Client: Which surface does the minibinder cover on this target, a putative restriction endonuclease domain-containing protein from Synechococcus?

Target: MVATAPDAPCLDPLQWPEQLAQQLRLSPEQFELVCEANPDAVLELSTDGHLITMTLAGSETSARNSTLVVLLGLALRASSLPFKLFDSSGGFRLPDGSVLSPNASLVHLERWQALTPAQQRSFAPLCPVKCL

Starting binder: MIEEFEFENMRAIAFRDPDGDPPAILIFLSDDEDPSYDDIAEAFSPFFDDDEYAEFQSALRESIAKLQSEQ

Predicted structure:
Amino acid sequence: MVATAPDAPCLDPLQWPEQLAQQLRLSPEQFELVCEANPDAVLELSTDGHLITMTLAGSETSARNSTLVVLLGLALRASSLPFKLFDSSGGFRLPDGSVLSPNASLVHLERWQALTPAQQRSFAPLCPVKCL
Amino acid sequence: MIEEFEFENMRAIAFRDPDGDPPAILIFLSDDEDPSYDDIAEAFSPFFDDDEYAEFQSALRESIAKLQSEQ
Repeated sequence: MVATAPDAPCLDPLQWPEQLAQQLRLSPEQFELVCEANPDAVLELSTDGHLITMTLAGSETSARNSTLVVLLGLALRASSLPFKLFDSSGGFRLPDGSVLSPNASLVHLERWQALTPAQQRSFAPLCPVKCL
Repeated sequence: MIEEFEFENMRAIAFRDPDGDPPAILIFLSDDEDPSYDDIAEAFSPFFDDDEYAEFQSALRESIAKLQSEQ
């Protein structure tokens, strides 16, 4: 379904010349600004710094995401393992510069608690604990 | 250290350090079918000691059985 409302999405799927698309690279900080300007878009940042636009999850995919989160949550609670669980709406900053949005995520509490509050509210970086 | 696990209907990216940094695990599902729940447990096996893994695996199997018994 293509949206054509007066407030059409700020970020339609982009058609770039291949040479230009290969040269464009966003930093994770620039990517965050793009996400802030496009709150209705589902976006990821590739390892090469390229913006990836994604479609809204269909109802079946949404149900599968919820089932995964419920299973993981029950298993974690029963085993008392110290992980924080995240659903499909979160994004994480990887050491290679990408920002990905997994269907589910588990982050050990020591790693999570080592982040600043600002990092926790944004795309939390996933690097070794002793890495800044 | 980044390690990728690819299964039939699931991919996982794990962040760990040989020196024992606490892990993080990202799970990506395919669009076609649900992953095998044994594959889910296997993706976590490197991050738990034997007792933790056995408990987690048992808890996953119990949760799956409960969901499958619901209509």

Consultant: It covers a strand edge and the neighboring helix. The binder's third strand pairs with target Asn103 to His108, its helices lie against target Leu71, Ala75 and Leu81, and a loop meets target Arg64. All structures and binding effects here are computed and would need testing by experiment.

Client: What do the binder mutations Ile2Arg, Leu29Phe and Asp34Ser do?

Consultant: This candidate is predicted to weaken binding. Arg2 gains a salt bridge to target Asp96 and Phe29 touches more residues, but target Arg64 loses its salt bridge with Asp34 and its hydrogen bond with Asp31, which may outweigh those gains.

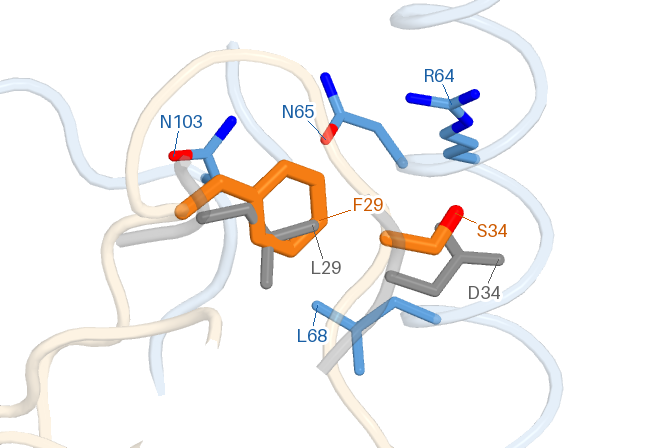
Leu29Phe and Asp34Ser near target Arg64 and Leu68, with old side chains gray, new ones orange and target residues blue. Here and below, any dashes link polar atoms that lie close in one sampled model; the text follows the consensus of the predictions, so the two can differ.

Client: And Asp21Lys, Leu26Ile and Phe56Ile?

Consultant: Predicted binding is reduced. Ile26 trades target Phe92 for Leu94, and Lys21 leaves target Val129. The smaller Ile56 gives up target Ala75 and Leu76, probably leaving the helix less well covered.

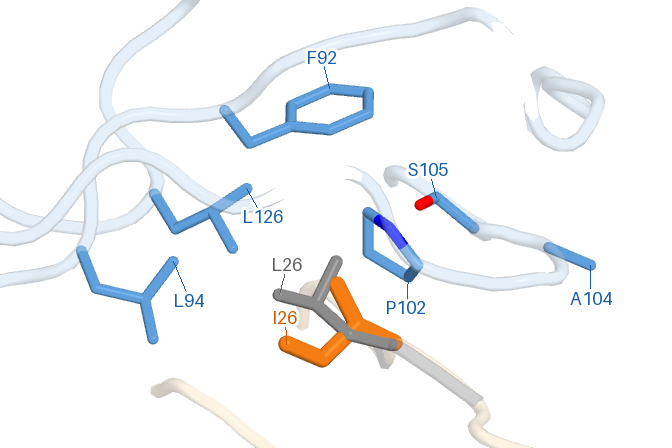
Leu26Ile with target Phe92, Leu94 and Pro102.

Client: What about Asp21Glu, Ile27Lys and Glu52Ala?

Consultant: They are predicted to be severely damaging. No reliable binding arrangement emerges, so the new contacts are unknown. Ile27 pairs with the target's strand near Leu68 and Leu72, where burying a lysine could be costly.

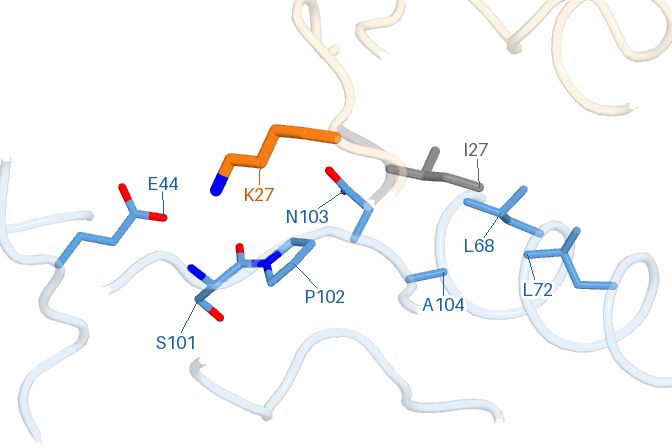
Ile27Lys laid onto the earlier pose, near target Leu68, Leu72 and Asn103.

Client: Suppose we combine Leu26Ile, Phe28Trp and Leu60Ile?

Consultant: That is expected to hurt. Ile26 again misses target Phe92, and Ile60 loses target Leu71. Despite its larger ring, Trp28 reaches only the same target Leu100 and Pro102.

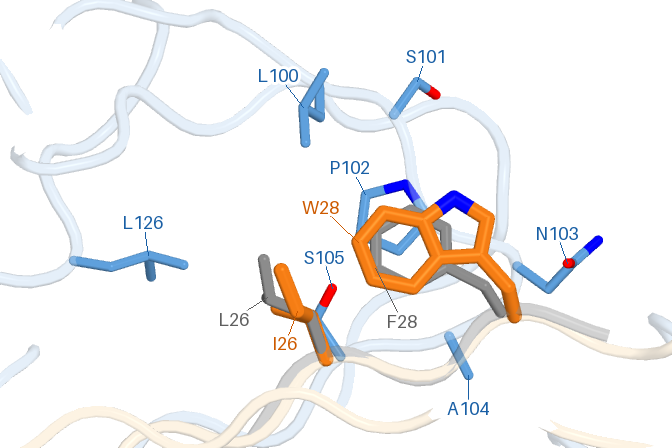
Leu26Ile and Phe28Trp beside target Leu100, Pro102 and Ser105.

Client: How do Asp21Gly, Ala59Thr and Ile64Leu fare?

Consultant: Predicted binding is essentially unchanged, so the starting design remains the baseline. Gly21 drops target Val129 and Leu64 only grazes target Leu71. Perhaps in compensation, Thr59 adds target Ala78, while binder Asp17 picks up target Val129 and Arg111.

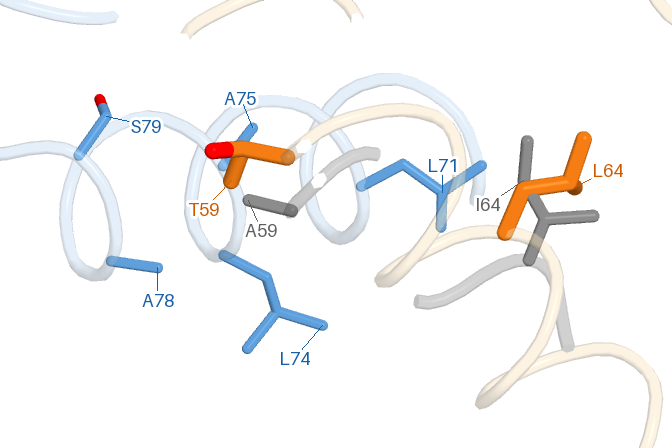
Ala59Thr and Ile64Leu along target Leu71, Ala75 and Ala78.

Client: What happens with Leu29Met, Asp32Asn and Glu33Tyr?

Consultant: They are predicted to weaken binding. Met29 adds target Arg64 and Asn65, while the other two positions keep their contacts. Removing two negative charges near that arginine may be the cost.

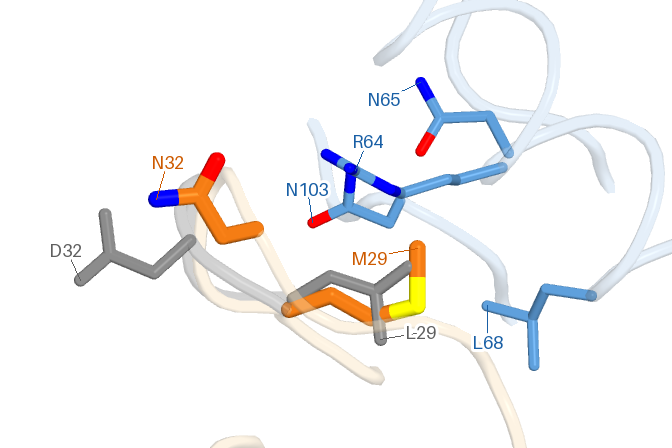
Leu29Met and Asp32Asn near target Arg64, Asn65 and Leu68.

Client: And Leu26Phe, Glu52Asp and Ser63Asn?

Consultant: These are predicted to strengthen binding, and all three enter the baseline. Phe26 keeps target Phe92 and Pro102, exchanging Leu126 for Ser105. Asp52 still meets target Leu81, while Asn63 only brushes the target helix. An aromatic ring plausibly suits the surface around Phe92, though its contribution is not isolated.

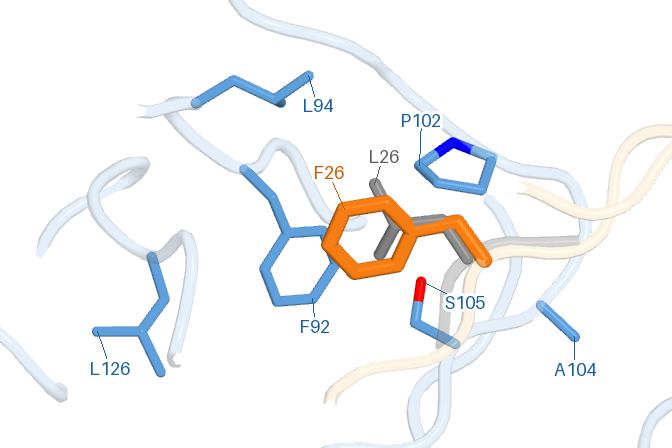
Leu26Phe among target Phe92, Pro102 and Ser105.

Client: From there, what about Phe28Ser, Pro35Tyr and Asn63Trp?

Consultant: The combination is expected to hurt. Tyr35 settles against target Arg64 and Trp63 against target Leu74, but little Ser28 cannot replace the ring covering target Leu100 and Pro102.

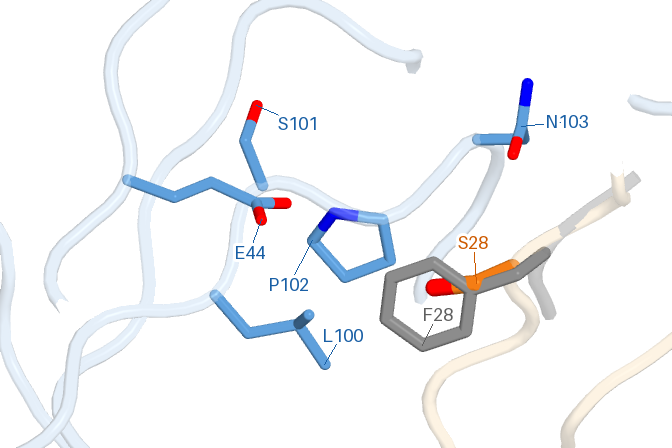
Phe28Ser beside target Leu100 and Pro102.

Client: What do Phe15Glu, Pro23Glu and Ile25Leu do?

Consultant: Predicted binding is improved, making this candidate the baseline. The binder shifts, and both glutamates trade nonpolar contacts for salt bridges with target Arg111. Glu23 retains the backbone bond to target His108, while Leu25 adds side-chain contact to its backbone pairing with target Leu106. Charge pairing and closer packing may both contribute.

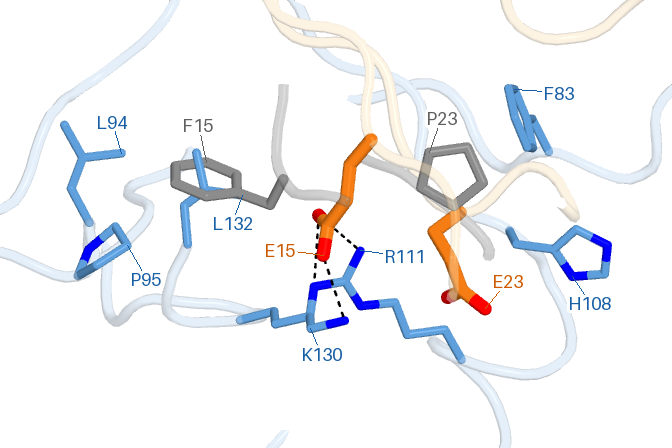
Pro23Glu and Phe15Glu near target His108 and Arg111.

Client: And Glu23Leu, Phe28Lys and Ile40Thr?

Consultant: They are predicted to be damaging. Leu23 cannot form the salt bridge to target Arg111. Lys28 finds one with target Glu44 but abandons target Leu100, and Thr40 adds target Leu72, apparently too little in return.

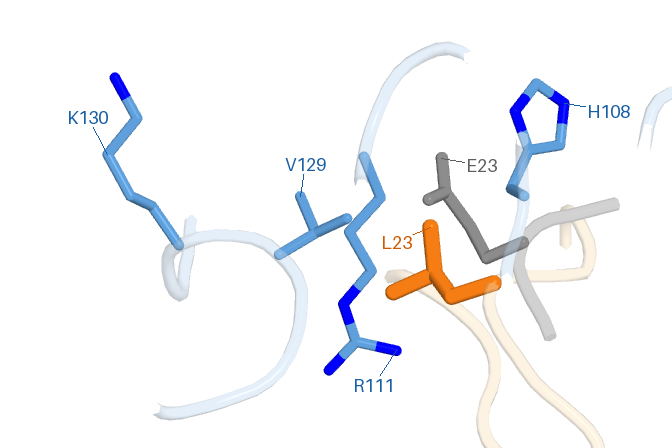
Glu23Leu beside target His108 and Arg111.

Client: How about Ala14Phe, Phe26His and Phe28Tyr?

Consultant: These are predicted to be tolerated, with no clear gain, so the baseline stays. Phe14 makes no lasting contact. His26 and Tyr28 preserve the ring contacts, adding hydrogen bonds from His26 to target Ser105 and from Tyr28 to target Glu44 and Ser101. Such bonds may only repay the cost of displacing water.

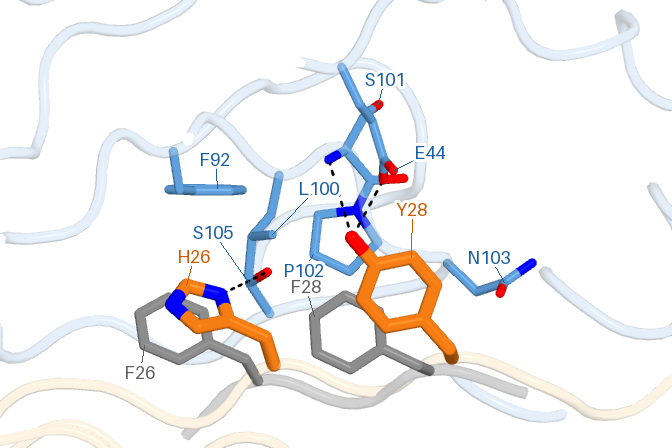
Phe26His and Phe28Tyr with target Glu44, Phe92, Pro102 and Ser105.

Client: What follows from Glu23Gly, Phe47Leu and Ala59Ser?

Consultant: Predicted binding is reduced. The binder shifts, and Ser59 meets target Ala75 instead of Ala78. More telling, probably, Gly23 loses the bridge to target Arg111, and Leu47 falls short of target Leu81 and Phe83.

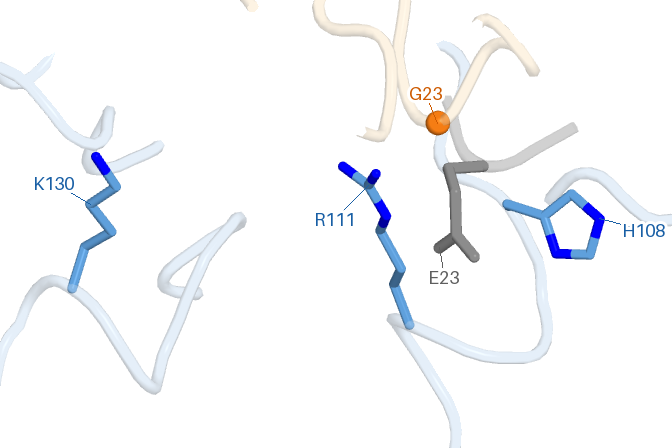
Glu23Gly near target His108 and Arg111.

Client: And Glu33Lys, Phe47Tyr and Leu60Asp?

Consultant: This set is predicted to weaken binding. Lys33 stays peripheral, but Tyr47 leaves target Leu81 and Phe83, and Asp60 leaves target Leu74 and Ala75. These nonpolar patches seem ill suited to a hydroxyl or a charge.

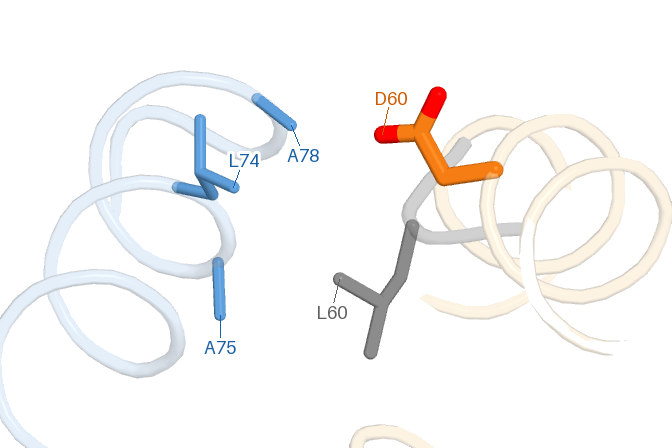
Leu60Asp facing target Leu74, Ala75 and Ala78.

Client: What about Phe28Trp, Glu33Gln and Phe44Tyr?

Consultant: They are expected to hurt, although Trp28 hydrogen-bonds to target Glu44 and Gln33 to target Arg64. Binder Tyr44 trades target Ala75 and Ser79 for Leu72, and the pose shifts. Binder Leu25 and Ile27 lose their packing against target leucines, a likely cost.

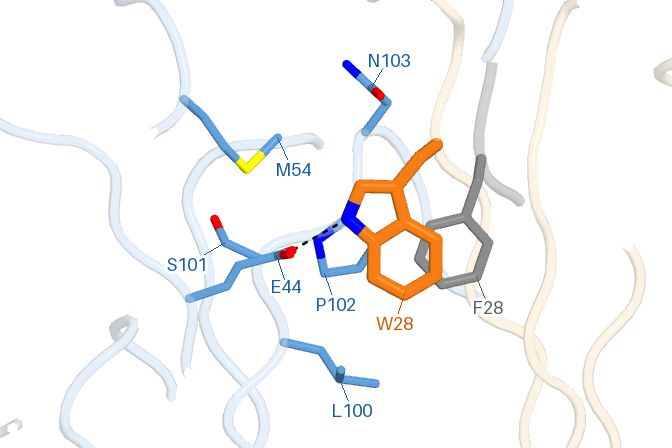
Phe28Trp with target Glu44, Leu100 and Pro102.

Client: How do Asp31Glu, Pro35Leu and Ala59Leu compare?

Consultant: Predicted binding is reduced. Glu31 loses the hydrogen bond to target Arg64, although binder Ser30 gains one. Leu35 misses target Leu71 and Leu59 scarcely reaches target Ala78, suggesting that larger side chains fit less well here.

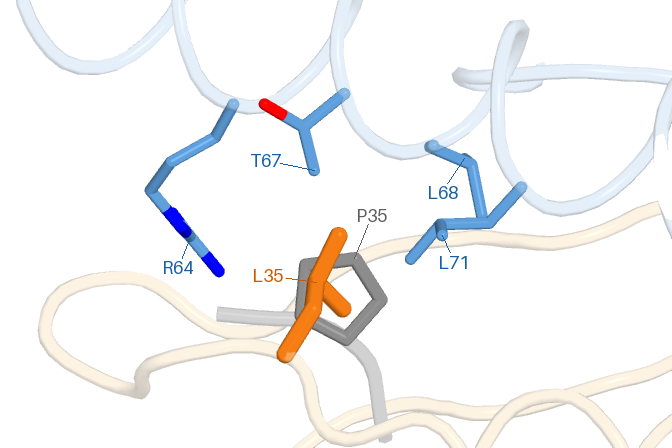
Pro35Leu against target Thr67, Leu68 and Leu71.

Client: And Glu15Lys, Phe44Tyr and Ile64Val?

Consultant: The candidate is predicted to be damaging. Lys15 contacts target Pro95 and Leu126, and Val64 meets target Leu71, but the charge reversal removes a bridge to target Arg111. Tyr44 again loses target Ala75 and Ser79 as the binder shifts, this time losing target Leu106 too.

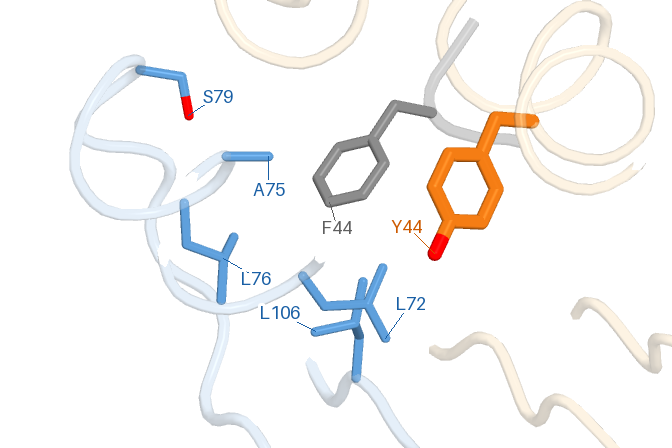
Phe44Tyr near target Leu72, Ala75, Ser79 and Leu106.

Client: What do Phe28Asn, Asp31Lys and Glu33Trp do?

Consultant: They are predicted to weaken binding sharply. Asn28 bonds to the backbone of target Asn103 but uncovers target Leu100. Lys31 loses target Arg64, and Trp33 hardly touches it. The loop also becomes more positive, which may repel that arginine.

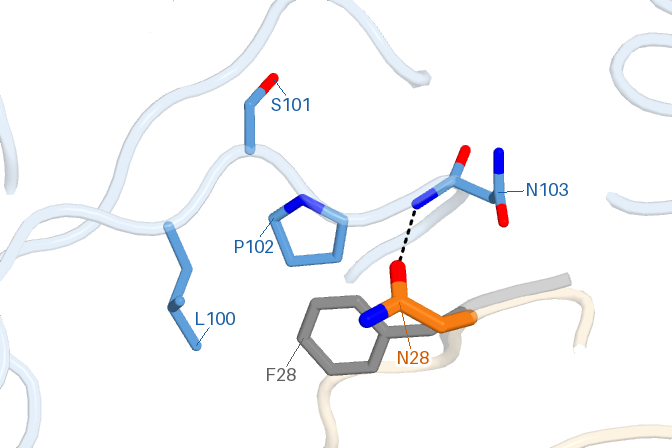
Phe28Asn beside target Leu100, Pro102 and Asn103.

Client: And Leu25Gln, Phe26Ile and Phe56Ile?

Consultant: Predicted binding is greatly reduced. Gln25 keeps its backbone bond to target Leu106 but loses the side-chain packing, and Ile56 detaches from the target helix. Ile26 keeps the same neighbors, so its contacts do not explain the drop.

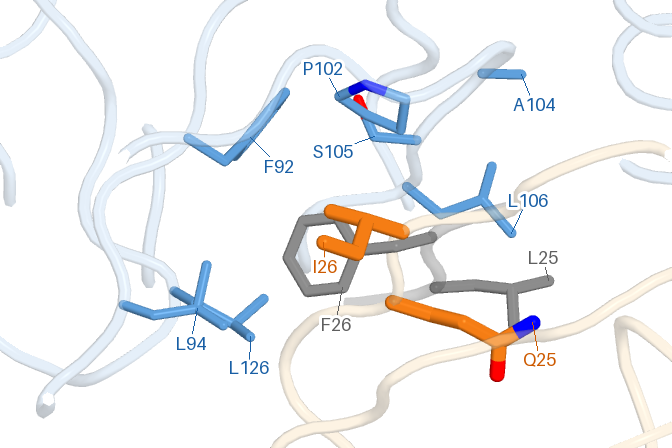
Phe26Ile and Leu25Gln with target Phe92, Pro102 and Leu106.

Client: Which design is best overall?

Consultant: The one carrying Phe15Glu, Pro23Glu, Ile25Leu, Leu26Phe, Glu52Asp and Ser63Asn. Its predicted binding is far stronger than the starting design's, with a confidently modelled interface.

Final binder: MIEEFEFENMRAIAERDPDGDPEALFIFLSDDEDPSYDDIAEAFSPFFDDDDYAEFQSALRENIAKLQSEQ

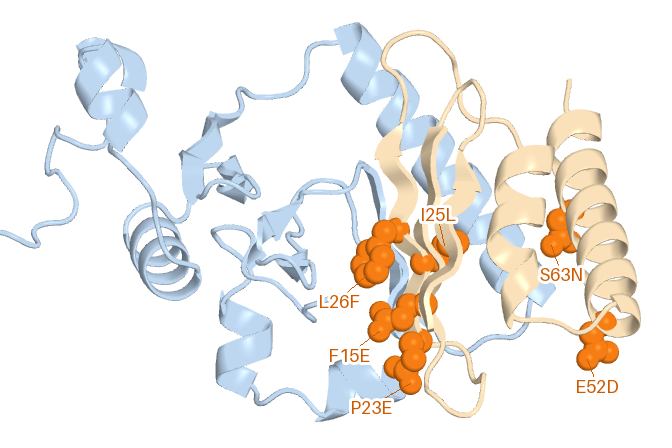
The final complex, with the target pale blue, the binder pale orange and side chains that differ from the start as orange spheres.

Client: So what does this target want from a binder?

Consultant: The predictions favor a strand that pairs with target Asn103 to His108 and carries nonpolar side chains: Leu25 against target Leu106, and Ile27 and Leu29 toward target Leu68. They favor rings at binder positions 26 and 28, over target Phe92, Leu100 and Pro102, with phenylalanines preferred or matched by histidine and tyrosine, respectively.

They also favor binder Glu15 and Glu23 facing target Arg111, and an acidic loop near target Arg64. Binder Pro35, Phe44, Phe47, Phe56 and Leu60 supply nonpolar cover from target Thr67 to Phe83.

Since the mutations come in groups, individual blame is an inference. Still, the predictions argue against removing negative charge near either arginine, putting polar groups at binder positions 25, 27 or 60, replacing the rings at 26, 28 or 56 with smaller side chains, or adding hydroxyls to binder Phe44 and Phe47.